# Reading a minibinder interface on PTS sugar transporter subunit IIA

A histidine set in a strand is the most distinctive residue of this site, with a lysine nearby and helices and loops around it. The target is PTS sugar transporter subunit IIA from the Bacteroidota/Chlorobiota group, and the binder has 68 residues, with two helices joined by a loop.

Target sequence: MKVSDLLTSGNVFHNLEAESKEELVKTMIQSLSAELGKENTMRATRAVMERESIMSTGVGKGLGIPHAKINGIERNFAVFARLKNPLEYGSIDDQDVELVFLLIGPDGQSTTHIKLLSRISRLMNNDQFRNAIKQAESADEIHKIFSEEESGMH

Starting binder: PTEGMSPGERRRWRRRRNKELRREIREVKKEKARVMRGQGGHLTYNQQMSLIKQIDIFIAEMQEALRQ

Every structure here is computed, and every statement about binding is inferred from those models without measurement. Each mutant is made from the parent, the best design so far, and compared with it. Residues belong to the binder unless marked as the target's.

## 1. E24A, V28F, M62Q

In helix 1, E24 forms a salt bridge with target K69 and hydrogen-bonds to target Q109 and S110, while V28 rests on target S110 and I114. M62, in helix 2, grazes target K69 and S110.

Predicted binding versus the parent: far weaker. The mutant cannot be placed reliably. Alanine cannot make E24's side-chain bonds and phenylalanine may crowd its neighbors, so either could be responsible.

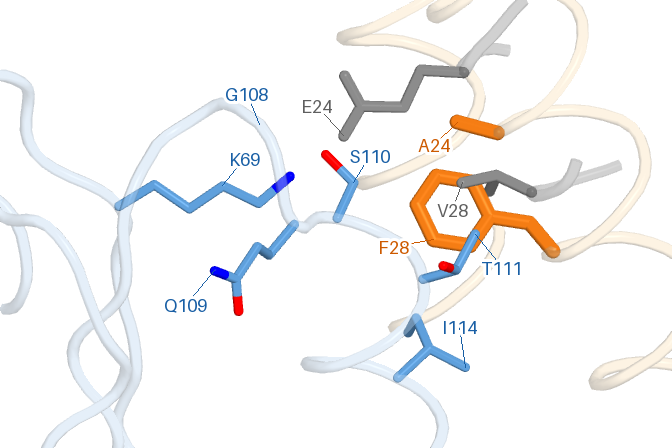
E24A and V28F near target K69, S110 and I114, with old side chains gray, new ones orange and target residues blue. Here and below, any dashes link polar atoms that lie close in one sampled model; a bond that most other predictions lack is treated as absent in the text.

## 2. E31Y, H42N, M62F

E31 lies against target I114 and K115, the backbone of loop residue H42 bonds to target N125, and M62 is peripheral.

In predicted binding, this is a large step backward. No dependable pose emerges. The added aromatic rings may be hard to accommodate, but no contacts are available to test that idea.

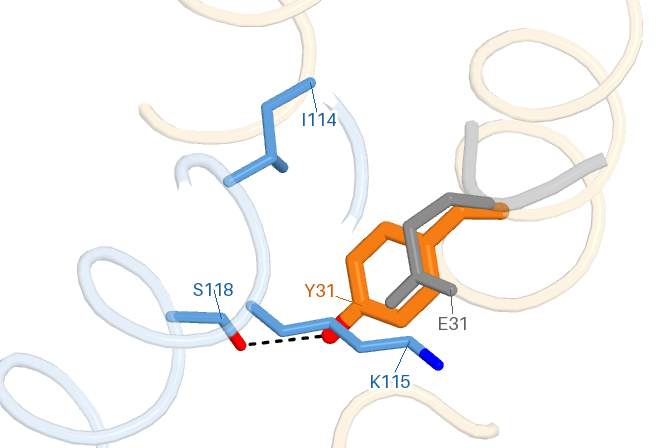
E31Y beside target I114, K115 and S118.

## 3. N46D, Q47E, E61Q

All three positions are in helix 2. N46 touches target I92, Q47 skims target V59 and N125, and E61 skims target R51 and I54.

What follows in the model is severely impaired binding, with no convincing placement. Possibly new negative charge is unwelcome near the target's nonpolar I92 and acidic D93.

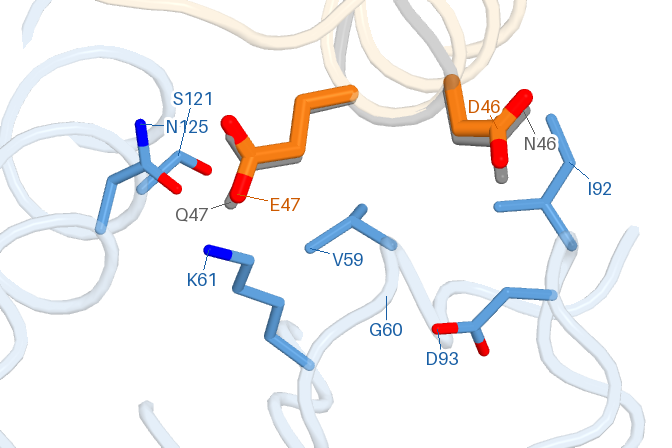
N46D and Q47E, overlaid on the parent's pose, near target V59, I92, D93 and N125.

## 4. N46Q, F58Y

N46 meets target I92, and F58, in helix 2, nestles against target H67, K69 and H113.

Predicted binding versus the parent: equivalent, so the parent stays. Q46 still touches target I92. Y58 keeps the ring's contacts, reaches target I114 and hydrogen-bonds to target H113. A new hydrogen bond may only repay the cost of taking a polar group out of water.

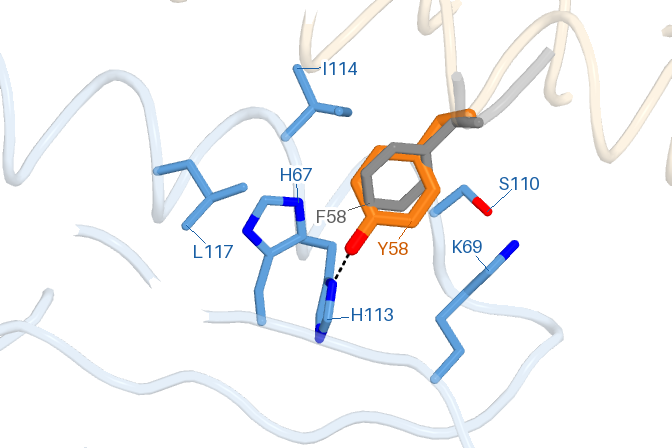
F58Y among target H67, K69, H113 and I114.

## 5. G41R, S50R

Loop residue G41 brushes target R122, and S50, in helix 2, contacts target V59 and I92.

For computed binding, this is neither a gain nor a loss, and neither change is kept. R41 stays marginal, while R50 lies on target M55 and I92 and bonds to the backbone of target S56 and G58. Immobilizing a long, flexible side chain may offset those gains.

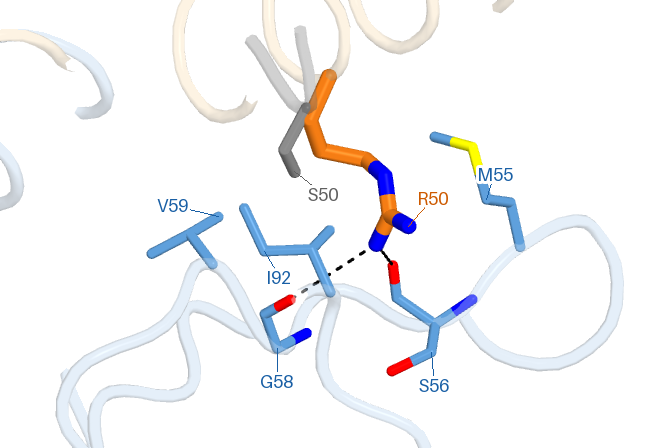
S50R near target M55, S56, G58 and I92.

## 6. E24Y, V28L

E24 bonds to target K69, Q109 and S110, with V28 a helical turn away on target I114.

The expected consequence is a large loss of binding, and the pose becomes uncertain. Tyrosine lacks the compact, charged carboxylate that seems to suit this polar spot, though the larger leucine could also contribute.

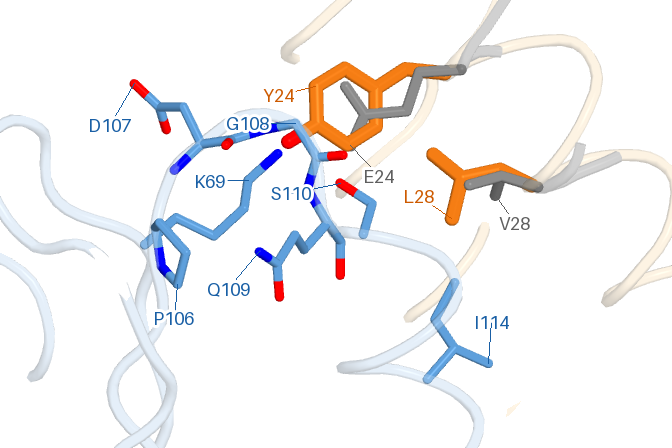
E24Y and V28L, overlaid on the parent's pose, near target K69, S110 and I114.

## 7. L43Q, I57Y, F58N

L43, in the loop, leans on target S121 and R122. I57 covers target R51, I54 and M55, and F58 meets target H67, K69 and H113.

Modelled binding versus the parent: about equal, so the parent stands. Q43 makes little contact, Y57 keeps target R51 and I54, and N58 hydrogen-bonds to target K69 while touching target I114. E24 shifts toward target T111. Polar contacts may compensate for the missing ring at 58.

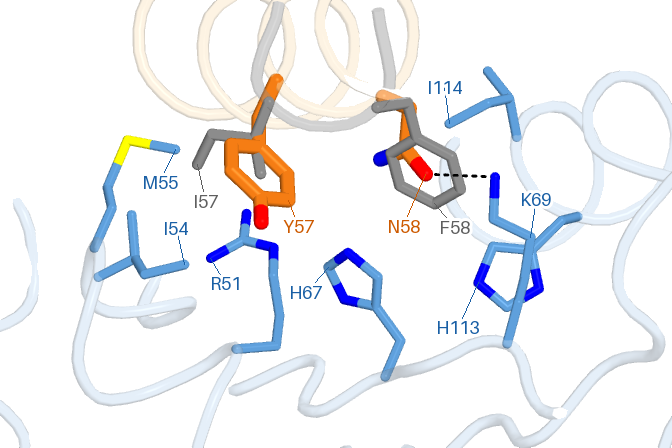
F58N and I57Y near target R51, I54, K69 and I114.

## 8. Q39E, H42K, N46L

Loop residue Q39 has no consistent partner, H42 bonds through its backbone to target N125, and N46 touches target I92.

In predicted binding, this is an improvement, and all three changes pass into the new parent. The backbone of E39 bonds to target R122, K42 keeps the bond to target N125, and L46 spreads over target I92 and D93. Leucine plausibly suits isoleucine better than an amide does, and E39 brings negative charge near an arginine, but their contributions cannot be separated.

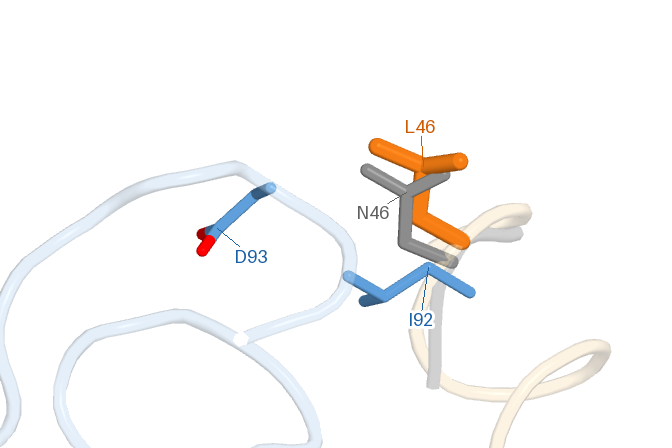
N46L beside target I92 and D93.

## 9. E24Q, Q47H, I55L

In this parent, E24 bonds to target Q109 and S110 without the salt bridge. Q47 touches target N125, and I55 touches target I114.

What follows for predicted binding is heavy impairment. Yet Q24 hydrogen-bonds to target G108 and S110, H47 bonds to target S121, and L55 keeps target I114. The contacts explain little; perhaps the charge at 24 matters on this lysine- and arginine-rich surface.

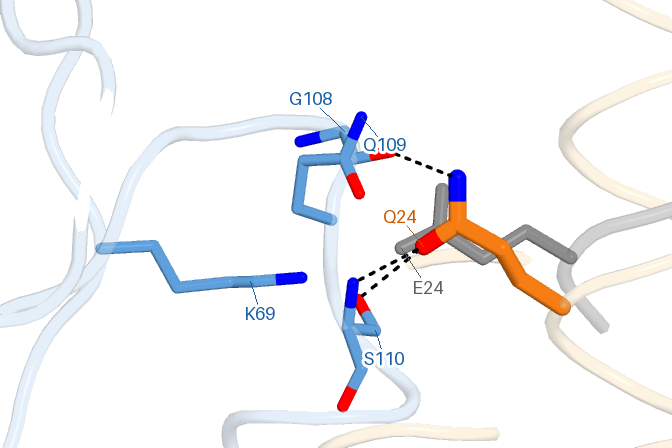
E24Q near target K69, G108, Q109 and S110.

## 10. F58K, M62S

F58 sits among target H67, K69, S110, H113 and I114, and M62 now rests on target S110.

Predicted binding versus the parent: weaker. K58 retains only target I114, and S62 loses touch. Since tyrosine and asparagine appeared at 58 in level mutants, positive charge near target K69 is a likelier problem than loss of the ring alone. Shortening M62 may also cost something.

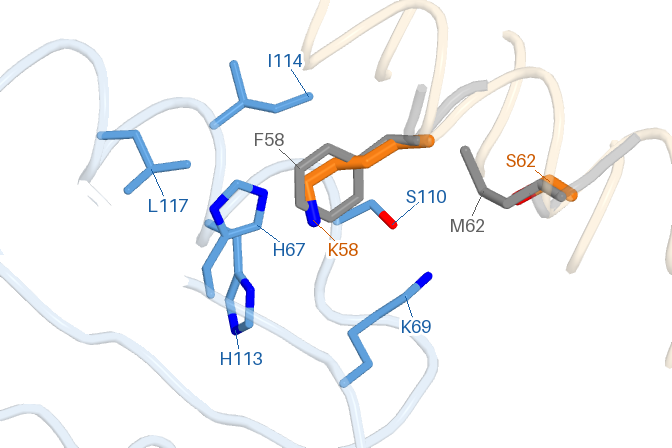
F58K and M62S near target H67, K69, S110 and I114.

## 11. V28P, E39Q

V28 contacts target S110 and I114, and the backbone of E39 bonds to target R122.

In computed binding, this is a long step backward. P28 keeps only target I114, Q39 disengages, and E24 loses its hold on target S110. Proline lacks the backbone hydrogen a helix needs, so it probably distorts the segment carrying E24.

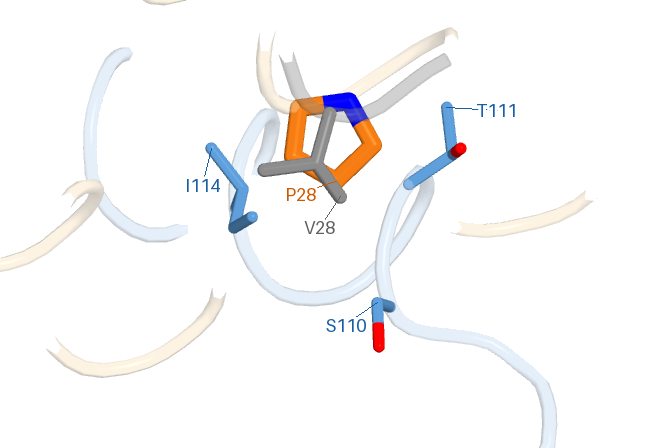
V28P near target S110, T111 and I114.

## 12. G40D, G41N, Q47Y

The backbone of G40 bonds to target R122, which G41 only brushes. Q47 touches target N125.

The modelled result is impaired binding. Y47 makes broad contact, including target V59, K61 and M124, and bonds to the backbone of target G60. However, positions 39 and 40 both lose their bonds to target R122. Glycine may permit a loop shape that other residues resist, or the tyrosine may displace the loop.

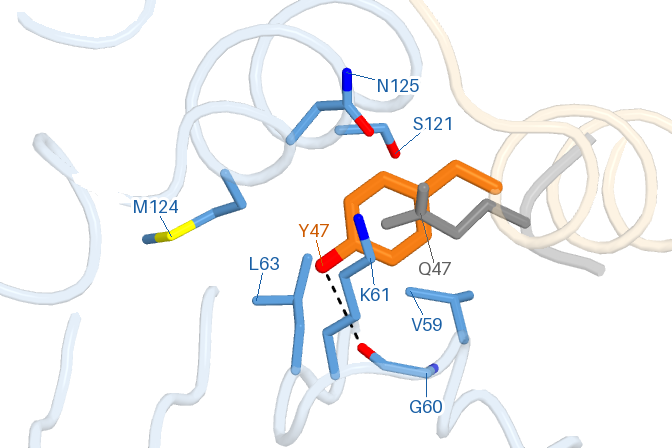
Q47Y among target V59, G60, K61, M124 and N125.

## 13. K42H, L51Q

K42 bonds through its backbone to target N125, and L51, in helix 2, lies on target S118.

Expected binding versus the parent: weaker. Both new residues barely reach those partners. Histidine made the backbone bond in the starting design, which casts some suspicion on Q51, a polar substitute for a well-fitted leucine.

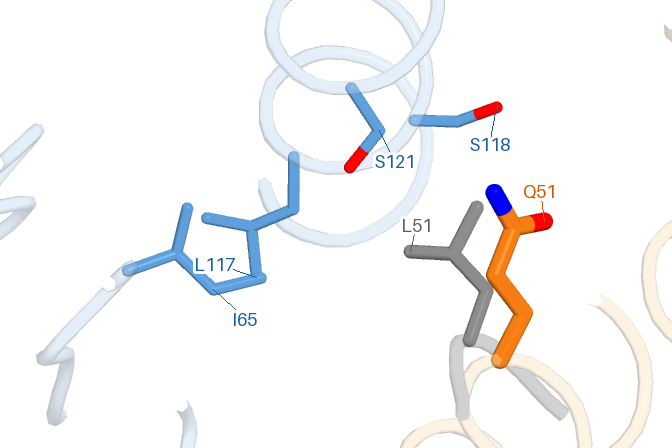
L51Q near target L117, S118 and S121.

## 14. V28T, Q47N

V28 rests on target S110 and I114, and Q47 on target N125.

In predicted binding, this is a step backward. T28 keeps target I114 and hydrogen-bonds to target T111, while N47 turns to target V59 and G60. K42 loses its bond to target N125, although T44 gains one. The new bonds may come at the price of a poorer overall fit.

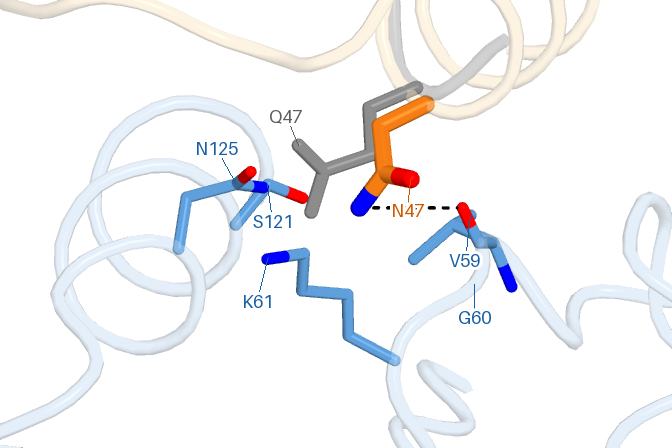
Q47N near target V59, G60 and N125.

## 15. E24I, G40F

E24 bonds to target Q109 and S110, and G40 to target R122.

What follows in the prediction is severe impairment, with no trustworthy pose. Isoleucine offers no side-chain hydrogen bonds and phenylalanine restricts the loop, so both regions may be disturbed together.

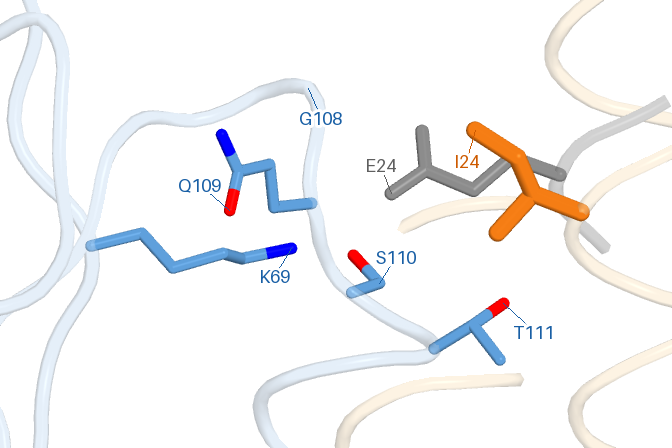
E24I near target G108, Q109 and S110.

## 16. E31Y, L51F, I57V

E31 contacts target I114 and K115, L51 contacts target S118, and I57 covers target R51, I54 and M55.

Computed binding versus the parent: weaker. Y31 keeps its neighbors, F51 adds target I114 and L117, and V57 loses target M55. Wider contact at 51 is not enough here; lost charge beside target K115, crowding or the shorter valine could each be the cause.

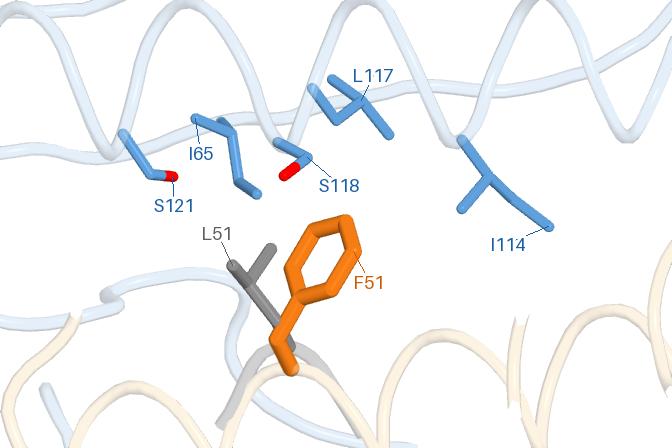
L51F near target I114, L117 and S118.

## 17. E24A, L46Q

E24 holds target Q109 and S110, and L46 covers target I92 and D93.

In modelled binding, this is a major step backward. A24 only grazes target T111, and Q46 withdraws from its partners. Glutamine at 46 was tolerated in mutant 4, so losing E24 is probably the larger cost.

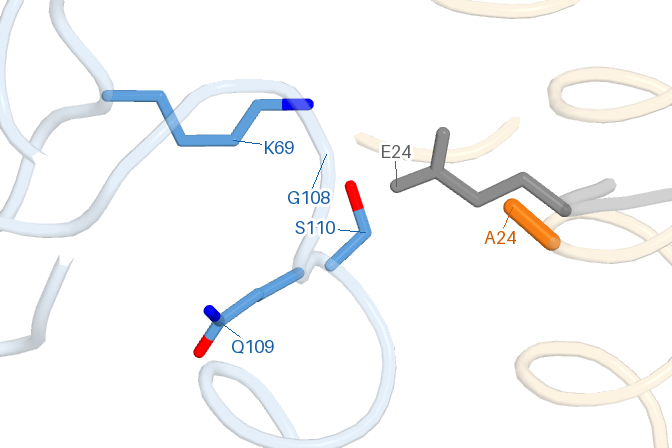
E24A near target G108, Q109 and S110.

## 18. E20Q, Q54N

E20, in helix 1, has no consistent target contact. Q54, in helix 2, hydrogen-bonds to target R51 and the backbone of target S56, and touches target M55 and T57.

What follows for predicted binding is enhancement, and both changes are kept. Q20 remains unengaged, while N54 bonds to target R51 and H67. Q47 also gains target V59 and S121 and a bond to target N125, though S50 loses its contacts. The shorter amide may seat the helix better, but an indirect effect of E20Q cannot be excluded.

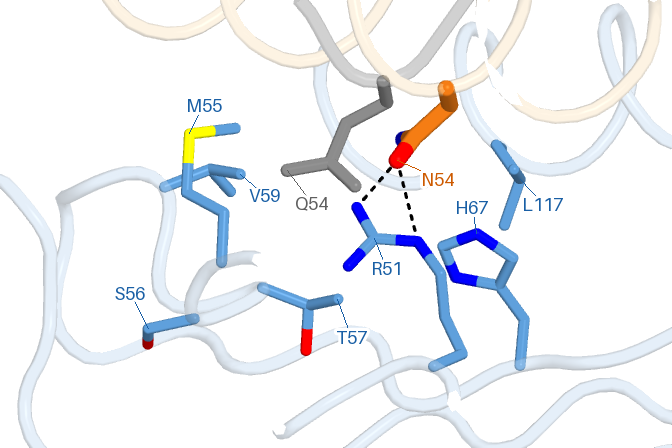
Q54N near target R51, M55, S56 and H67.

## What this target wants

Mutant 18 is the best design overall, carrying E20Q, Q39E, H42K, N46L and Q54N, and is predicted to bind better than the start.

Final binder: PTEGMSPGERRRWRRRRNKQLRREIREVKKEKARVMRGEGGKLTYLQQMSLIKNIDIFIAEMQEALRQ

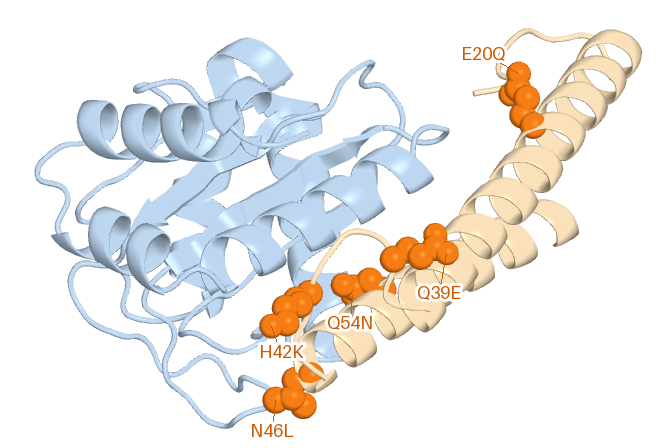
The final complex, with the target pale blue, the binder pale orange and side chains that differ from the start as orange spheres.

Every mutant combines changes, so preferences at single positions remain inferences. On helix 1, the predictions favor glutamate at 24 against target G108 and S110; every mutant replacing it is computed to bind far more weakly. They also favor a compact valine at 28 on target I114 and glutamate at 31 near target K115. In the loop, they favor E39, G40, G41 and K42, whose backbones bond to target R122 and N125.

On helix 2, the models favor leucine at 46 over target I92, glutamine at 47 toward target N125, and a short amide at 54 between target R51 and H67. Aliphatic L51, I55 and I57 cover target S118, I114 and I54, respectively. Position 58, beside target K69, appears to accept a ring or a neutral amide.

The predictions argue against proline in helix 1, lysine at 58, replacing G40, and adding bulk merely to touch more of the target.